A binder for this site on a bacterial DUF5615 domain-containing protein has to cope with mixed chemistry. Helices present aliphatic side chains alongside glutamates, while the neighbouring loops offer tyrosine rings and exposed backbone. Covering the greasy parts means also accommodating polar groups that would otherwise bond to water.

Everything said here about structures and binding comes from computational predictions, not measurements.

Target sequence: MKFLADENVPLPSAVLLRHLGWNVRHIAEDCPSEKDSAVMKIARDEERILITFDRDYGELIFKRMLPSPAGIIYLRFEPYYPSEAGEIIAGLIETGKINFMGKFTVIRNDGHIRQRPLPV

Starting nanobody (VHH): QVQLQESGGGLVQAGGSLRLSCAASGRTKLILTMGWFRQAPGTEREFVAAIDAIFDNAYYADSVKGRFTISIDKAKNTVYLQMNSLKPEDTAVYYCAARRLTDYYGTFDYWGQGTQVTVSS

The two are predicted to dock like this:
């Protein structure tokens, strides 16, 4: 699994995921201030699961029908600290109960997770 | 399973200091982060501070920055909260919390029973 962290994901979360052994690219390190559509194109072209706090990616995929990346993780909460998003994602992967590939996944910090298949 | 035991709470006058301790026991391997939350009567539980066990980065709520210091003794699996310049609004039950890599039940997986801190004016 490869990930692309959107600019709104704190860098310490990407650093944590890399430390735990995952391939993570962060938009702010390479391409600061990119548009959502450009970010999604990078995720698609590199076959990465996009991580974001931005609600608008759902519209780009399901209403505007832009080509899907390998997956989308939409974080629907306000983190207490910068590495928290990385900790939550790492924990979900390690449980083995959640597959992010091919899915639009909505994560809330109260334990609720919703998944919807991405368009082919 | 992880058990968390808080200690060090009590009554203190405004401007005073207290040091809280939280010892983790049980399955403490792969603890990613330990932290402190607090809850006053009739309010929601609020974040106070956290420290990650990998990089030792400490994080604080704005209301306690510059007054509180979190630290960790990894050999003892114990986190500390040094609370200086205490104010009456710091009065609450303080809960220790931990997140392990392999567990996910929301923001934090394991919680202590709490220790009361009362700051008199």
């Amino acid at each position: 699994m490869k990930f692309l962290a959107d600019e709104n994901v704190p860098l310490p979360s990407a650093v944590l995921l890399r430390h735990l052994g995952w391939n993570v690219r962060h938009i702010a390190e390479d391409c600061p201030s990119e548009k959502d559509s450009a970010v999604m194109k990078i995720a698609r072209d590199e076959e990465r699961i996009l991580i974001t706090f931005d609600r608008d990616y759902g519209e780009l995929i399901f209403k505007r029908m832009l080509p899907s990346p390998a997956g989308i993780i939409y974080l629907r909460f306000e983190p207490y600290y910068p590495s928290e998003a990385g900790e939550i994602i790492a924990g979900l992967i390690e449980t083995g109960k959640i597959n992010f590939m091919g899915k639009f996944t909505v994560i809330r910090n109260d334990g609720h997770i919703r998944q919807r298949p991405l368009p082919v | 399973q992880v058990q968390l035991q808080e200690s060090g709470g009590g009554l203190v006058q405004a401007g005073g200091s207290l040091r809280l301790s939280c010892a983790a026991s049980g399955r403490t391997k792969l603890i990613l982060t330990m932290g402190w939350f607090r809850q006053a009567p009739g309010t929601e539980r609020e974040f106070v501070a956290a420290i990650d066990a990998i990089f030792d980065n400490a994080y604080y709520a704005d209301s306690v920055k510059g007054r509180f210091t979190i630290s960790i003794d990894k050999a003892k699996n114990t986190v500390y909260l040094q609370m200086n310049s205490l104010k009456p609004e710091d009065t609450a039950v303080y809960y220790c919390a931990a997140r392990r890599l392999t567990d996910y039940y929301g923001t934090f997986d394991y919680w202590g029973q709490g220790t009361q801190v009362t700051v008199s004016s």

Numbering is sequential along each chain, rather than by an antibody scheme.

In the starting model, the binder's framework residues Phe37 and Phe47, with Ala50 and Tyr59 of CDR2, gathered around the target loop from Tyr80 to Pro82. Binder Ile54 and Phe55 met the helix carrying target His19. CDR1 touched target Tyr81 and Glu87, while CDR3 ran along the Glu87 helix and reached the loop around target Asn109. Each variant was built on, and compared with, the best design so far.

## Variant 1: T102G

T102G increased predicted affinity and was kept. In CDR3, Thr102 had only grazed target Glu94 and Thr95, and glycine stayed in similarly light contact with these and Gly91. No firm interaction appeared, so the benefit may have come from letting the loop bend more easily beside the helix.

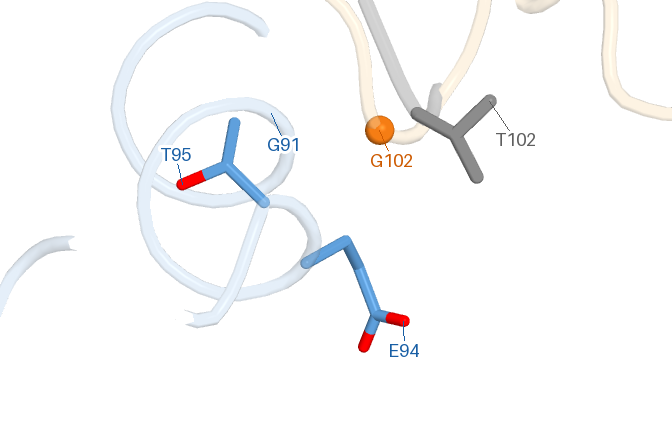
T102G near target Gly91, Glu94 and Thr95, with the old side chain in gray, the new one in orange and target residues in blue. Throughout, dashed lines are the polar contacts of just the one model drawn; the text follows the consensus of the predictions, so the two can differ.

## Variant 2: F108Y

With F108Y, the nanobody was predicted to bind worse, so Phe108 stayed. Both rings lay against target Tyr81 from CDR3, and the tyrosine added a hydrogen bond to it. That bond perhaps failed to repay the cost of taking a hydroxyl out of water.

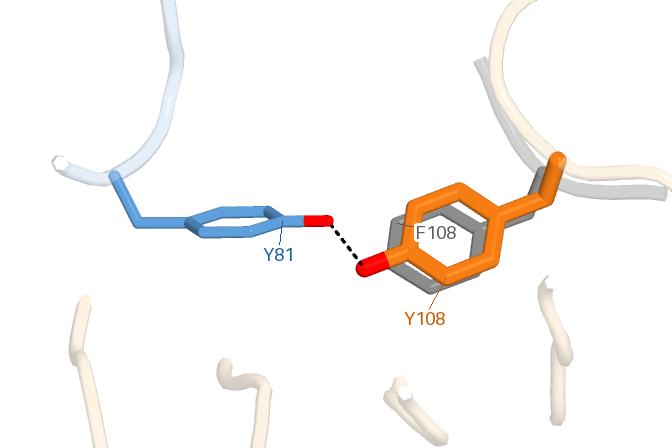
F108Y beside target Tyr81.

## Variant 3: Y105R

The calculation favored Y105R, which was carried forward. Tyr105 in CDR3 had no stable contact, and arginine merely brushed target Gly111. Elsewhere, binder Arg99 recovered a hydrogen bond to target Tyr81 seen in the starting model. These small changes do not clearly explain the gain.

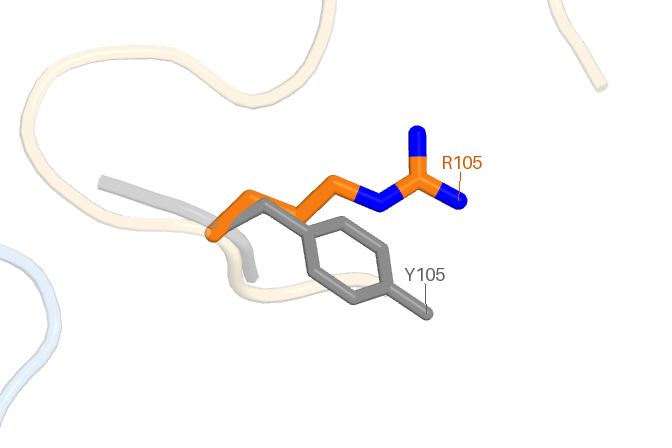
Y105R, with no target residue close enough to be drawn.

## Variant 4: A50K+Y59Q+G106K

Predicted affinity decreased sharply with A50K+Y59Q+G106K, and the set was dropped. Ala50 and Tyr59 had rested against target Tyr81, Tyr59 also against Pro82, and Gly106 had skimmed the Asn109 loop. None of the replacements held a contact. The nanobody shifted, separating its Thr33 and Phe37 from their partners. Long polar side chains probably suited the aromatic patch poorly, though no single mutation can be blamed.

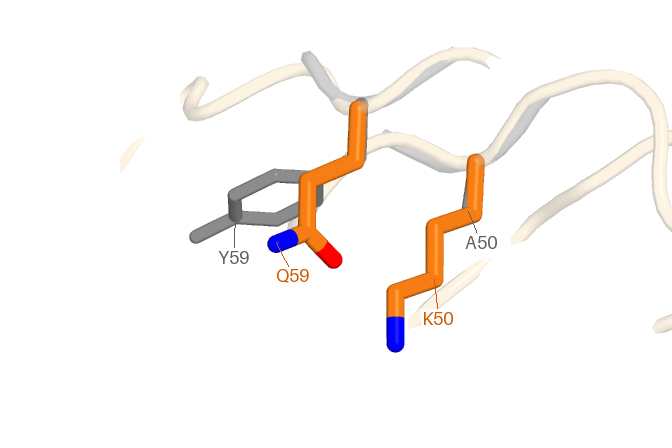
Y59Q and A50K, with the old binder laid onto the new pose and no target residue close enough to be drawn.

## Variant 5: R99K+Y104I+T107H

R99K+Y104I+T107H was strongly disfavored by the calculation and discarded. Lys99 lacked arginine's salt bridges to target Glu84 and Glu87. Tyr104 had lain among target Ile88, Leu92, Gly111 and Ile113, bonding to the Arg108 backbone, whereas isoleucine reached only Gly91 and Leu92. His107 gained a hydrogen bond to target Glu84 but lost those to Asn109. Any of these CDR3 losses could have contributed.

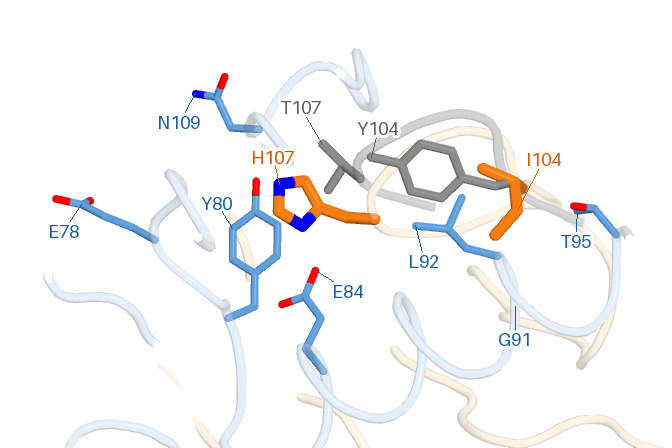
Y104I and T107H, with target residues including Tyr80, Glu84, Leu92 and Asn109.

## Variant 6: D103E

D103E left predicted affinity about the same and was not adopted here. Either acid sat at the edge of the interface, grazing target Gly91 and Thr95, with glutamate also reaching Leu92. Binder Tyr104 gained contact with target Ile107 while Arg99 lost its bond to Tyr81, possibly an even trade.

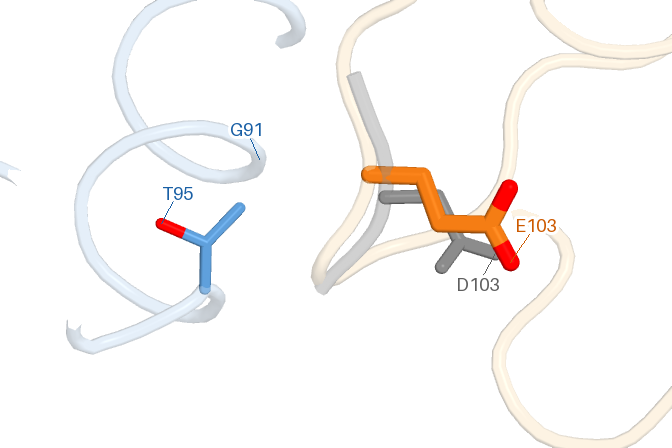
D103E near target Gly91 and Thr95.

## Variant 7: T107V

T107V was predicted to bind about as well as the best design so far, which stayed in place. Valine, shaped like threonine, preserved the contact with target Tyr80 and the backbone-to-backbone hydrogen bond with Asn109. The other bond to Asn109 disappeared, suggesting that the hydroxyl was dispensable in this setting.

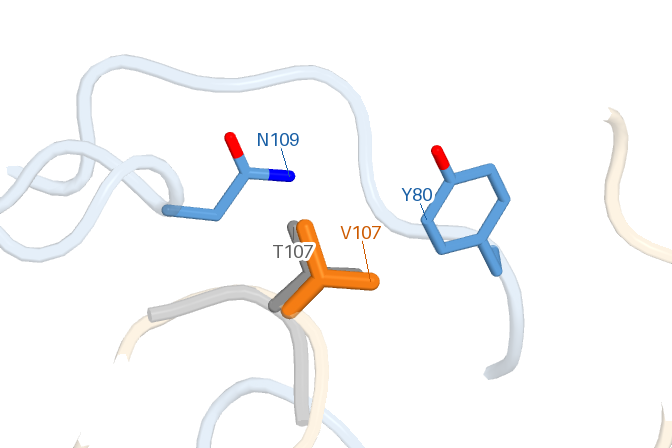
T107V beside target Tyr80 and Asn109.

## Variant 8: A50I+I54V+F55Q

The calculation disfavored A50I+I54V+F55Q, so it was set aside. Ile50 still met target Tyr81, although binder Thr33 and Arg99 lost touch with that ring. Val54 contacted target Leu16 as well as His19. Phe55 had covered Val15, Leu16 and His19, but glutamine only skimmed this helix. Losing that nonpolar cover is a plausible cause, as is crowding around Tyr81.

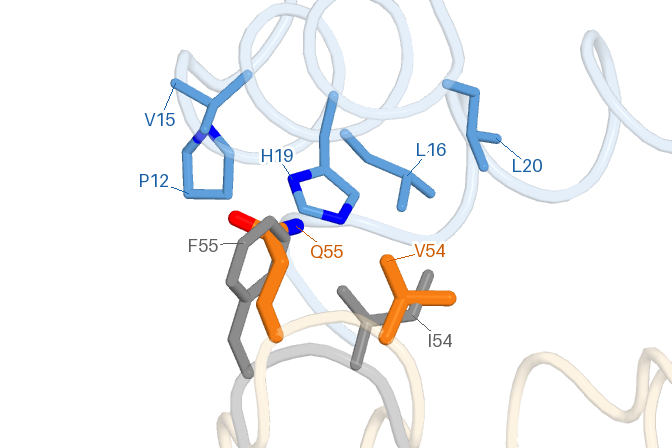
F55Q and I54V near target Pro12, Val15, Leu16, His19 and Leu20.

## Variant 9: G102F

G102F decreased predicted affinity, and glycine was retained. The ring made real contact with target Glu94, where glycine had hardly touched, but binder Arg99 lost its bond to Tyr81. With glycine now preferred over both threonine and phenylalanine, this position seemed to need room or flexibility more than contact area.

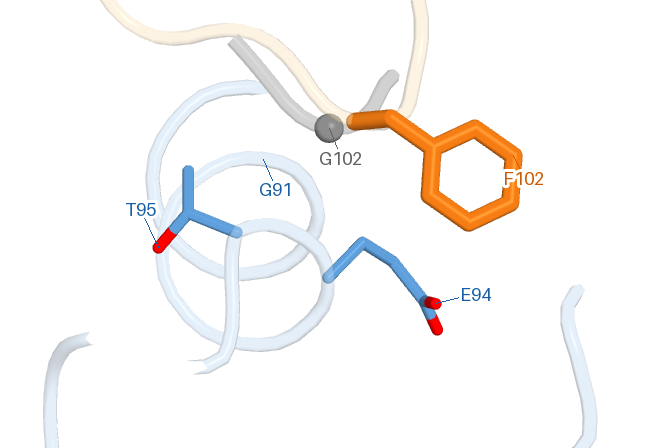
G102F near target Gly91, Glu94 and Thr95.

## Variant 10: R99F+D103Q+Y104F

The R99F+D103Q+Y104F variant was predicted to bind worse and went no further. Phe99 leaned against target Glu87 without arginine's polar bonds, and Gln103 remained peripheral. Phe104 kept tyrosine's packing but, having no hydroxyl, lost the bond to the target's Arg108 backbone. Binder Thr107 also traded Tyr80 for Tyr81 and Glu84. Polar groups left unpaired may explain the decline.

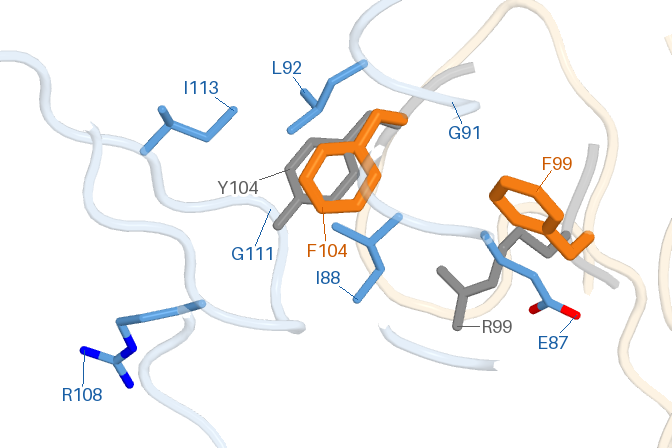
Y104F and R99F, with target residues including Glu87, Ile88, Leu92 and Arg108.

## Variant 11: Y104N

On its own, Y104N lowered predicted affinity, so tyrosine stayed. Asparagine gave up the packing among target Ile88, Leu92, Gly111 and Ile113 and the bond to Arg108, leaving only a slight touch on Thr95. Binder Thr107 lost contacts too. A short amide apparently could neither fill this hydrophobic groove nor reach the backbone beyond it.

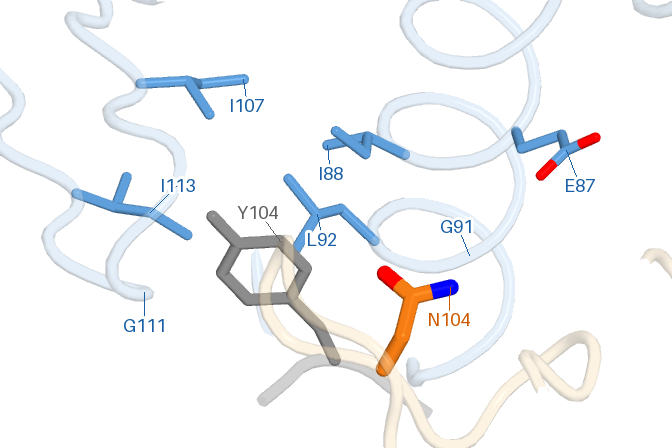
Y104N, with target residues including Ile88, Leu92, Ile107 and Ile113.

## Variant 12: A50S

A50S brought a large decrease in predicted affinity and was rejected. Alanine's methyl had nestled against target Tyr81, while serine held no lasting contact. The nanobody shifted much as it had with Lys50, detaching its Thr33 and Phe37. Since isoleucine had kept the Tyr81 contact, polarity seems the likelier reason for the shift than size.

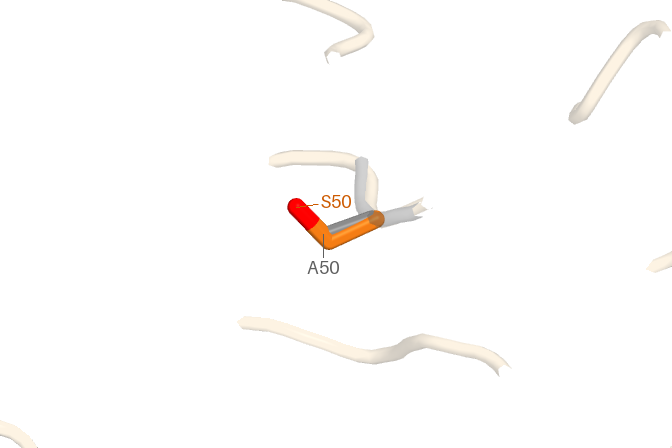
A50S, with the old binder laid onto the new pose and no target residue close enough to be drawn.

## Variant 13: I54V

Predicted affinity was essentially unchanged by I54V, and Ile54 remained. Valine kept the contact with target His19 and added Leu16, so either branched hydrophobe seemed adequate. This suggests that the earlier A50I+I54V+F55Q result owed more to its other mutations.

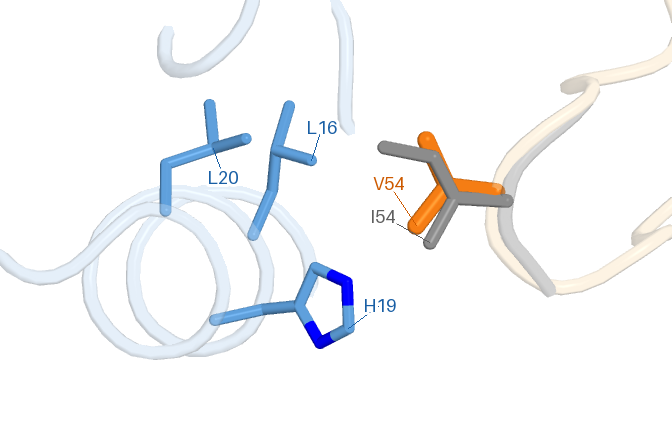
I54V beside target Leu16, His19 and Leu20.

## Variant 14: L30G+T33A+D103E

L30G+T33A+D103E was predicted to bind better and became the best design so far. In CDR1, position 30 had no stable contact before or after, and Ala33 gave up threonine's packing with target Tyr81 and hydrogen bond to Glu87. Glu103 stayed peripheral. Binder Gly102, however, formed a backbone hydrogen bond with target Gly91, and Tyr104 reached Ile107.

CDR3 may have settled more closely onto the target. D103E alone had been neutral, which points to the CDR1 mutations or the combination without separating them.

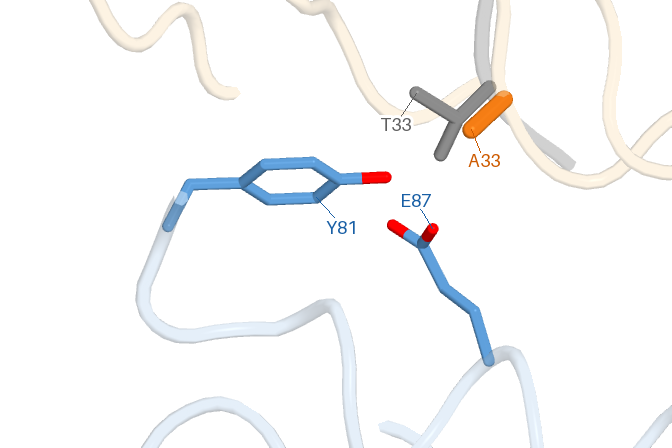
T33A near target Tyr81 and Glu87.

## Variant 15: R99N

Predicted affinity increased with R99N, which was kept. Arginine had formed a salt bridge with target Glu87, bonded to Tyr81 and touched Ile88, whereas asparagine simply hydrogen-bonded to Glu87. Binder Thr107 lost one bond to the Asn109 backbone but gained contact with Tyr81 and a bond to Glu84, and Ile54 reached Leu16.

A compact amide may have satisfied Glu87 while leaving its neighbours more room. The lysine and phenylalanine tried earlier were bulkier and made no such bond.

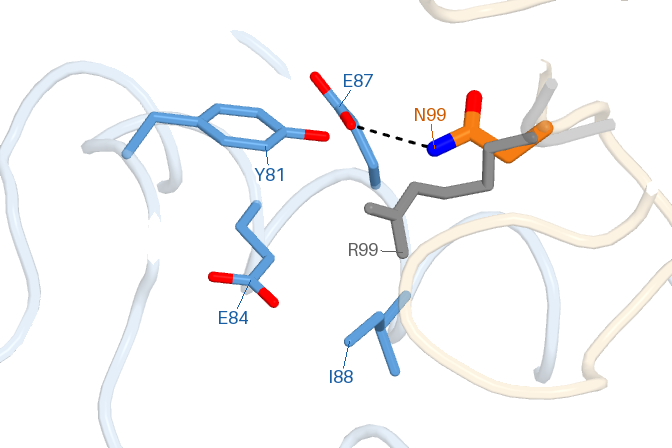
R99N among target Tyr81, Glu84, Glu87 and Ile88.

## Variant 16: I54V+Y104L+T107V

I54V+Y104L+T107V was predicted to bind far worse and was dropped. Val54 kept isoleucine's contacts, and Val107 kept threonine's packing and backbone bond but lost its other bonds to target Glu84 and Asn109. Leu104 retained only Leu92, forfeiting the rest of the groove and tyrosine's bonds to the Arg108, Gly111 and His112 backbone. Y104L is the main suspect, although both valines had tested neutral only in an earlier background.

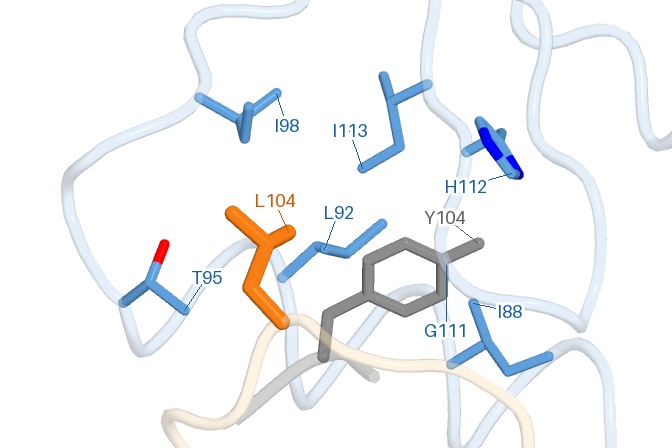
Y104L, with target residues including Ile88, Leu92, Gly111, His112 and Ile113.

## Variant 17: F55Y+Y104H+T107L

The calculation heavily disfavored F55Y+Y104H+T107L, and it was not kept. Tyr55 gained a hydrogen bond to target His19 but lost Leu16. His104 held Leu92, Gly111 and Ile113, yet missed Ile88 and Ile107 and bonded only to Gly111. Leu107 touched Phe77 and Asn109, abandoning threonine's hydrogen bonds and its contacts with Tyr80, Tyr81 and Glu84. Poorer fit at both CDR3 positions probably contributed.

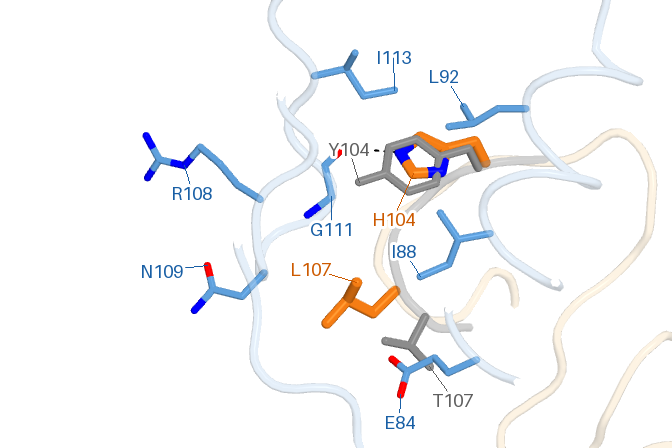
Y104H and T107L, with target residues including Glu84, Ile88, Leu92 and Asn109.

## What this target wants from a binder

The best design overall was variant 15, carrying L30G+T33A+R99N+T102G+D103E+Y105R. It was predicted to bind far better than the starting nanobody, with a confidently modelled interface.

Final sequence: QVQLQESGGGLVQAGGSLRLSCAASGRTKGILAMGWFRQAPGTEREFVAAIDAIFDNAYYADSVKGRFTISIDKAKNTVYLQMNSLKPEDTAVYYCAANRLGEYRGTFDYWGQGTQVTVSS

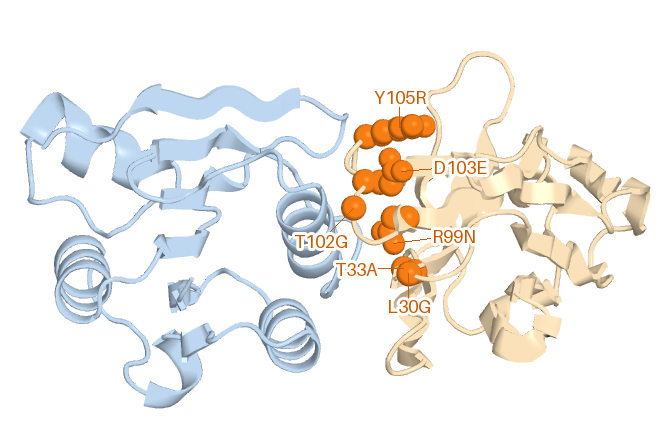
The final complex, with the target in pale blue, the binder in pale orange and side chains that differ from the start as orange spheres.

The predictions favor nonpolar surroundings for target Tyr80, Tyr81 and Pro82, supplied by binder Phe37, Phe47, Ala50, Phe108 and the ring of Tyr59. On the target's Val15, Leu16 and His19 patch, they favor Phe55 beside isoleucine or valine at 54.

In CDR3, they favor Tyr104, whose ring fills the groove around target Ile88, Leu92 and Ile113 and which also bonds to the backbone beyond. Every variant replacing it fared worse. The preferred neighbours are compact: asparagine at 99 to pair with target Glu87, glycine at 102 against the helix, and a small branched residue at 107 that preserves the backbone bond to Asn109. Arginine is favored over tyrosine at 105, for unclear reasons.

The calculations argue against a polar side chain at 50, a hydroxyl at 108, bulk at 102 and anything smaller than tyrosine at 104. They also caution against judging a mutation by its bonds alone, since an added hydrogen bond at 108 lowered predicted affinity, while a mutation that removed the salt bridge at 99 raised it.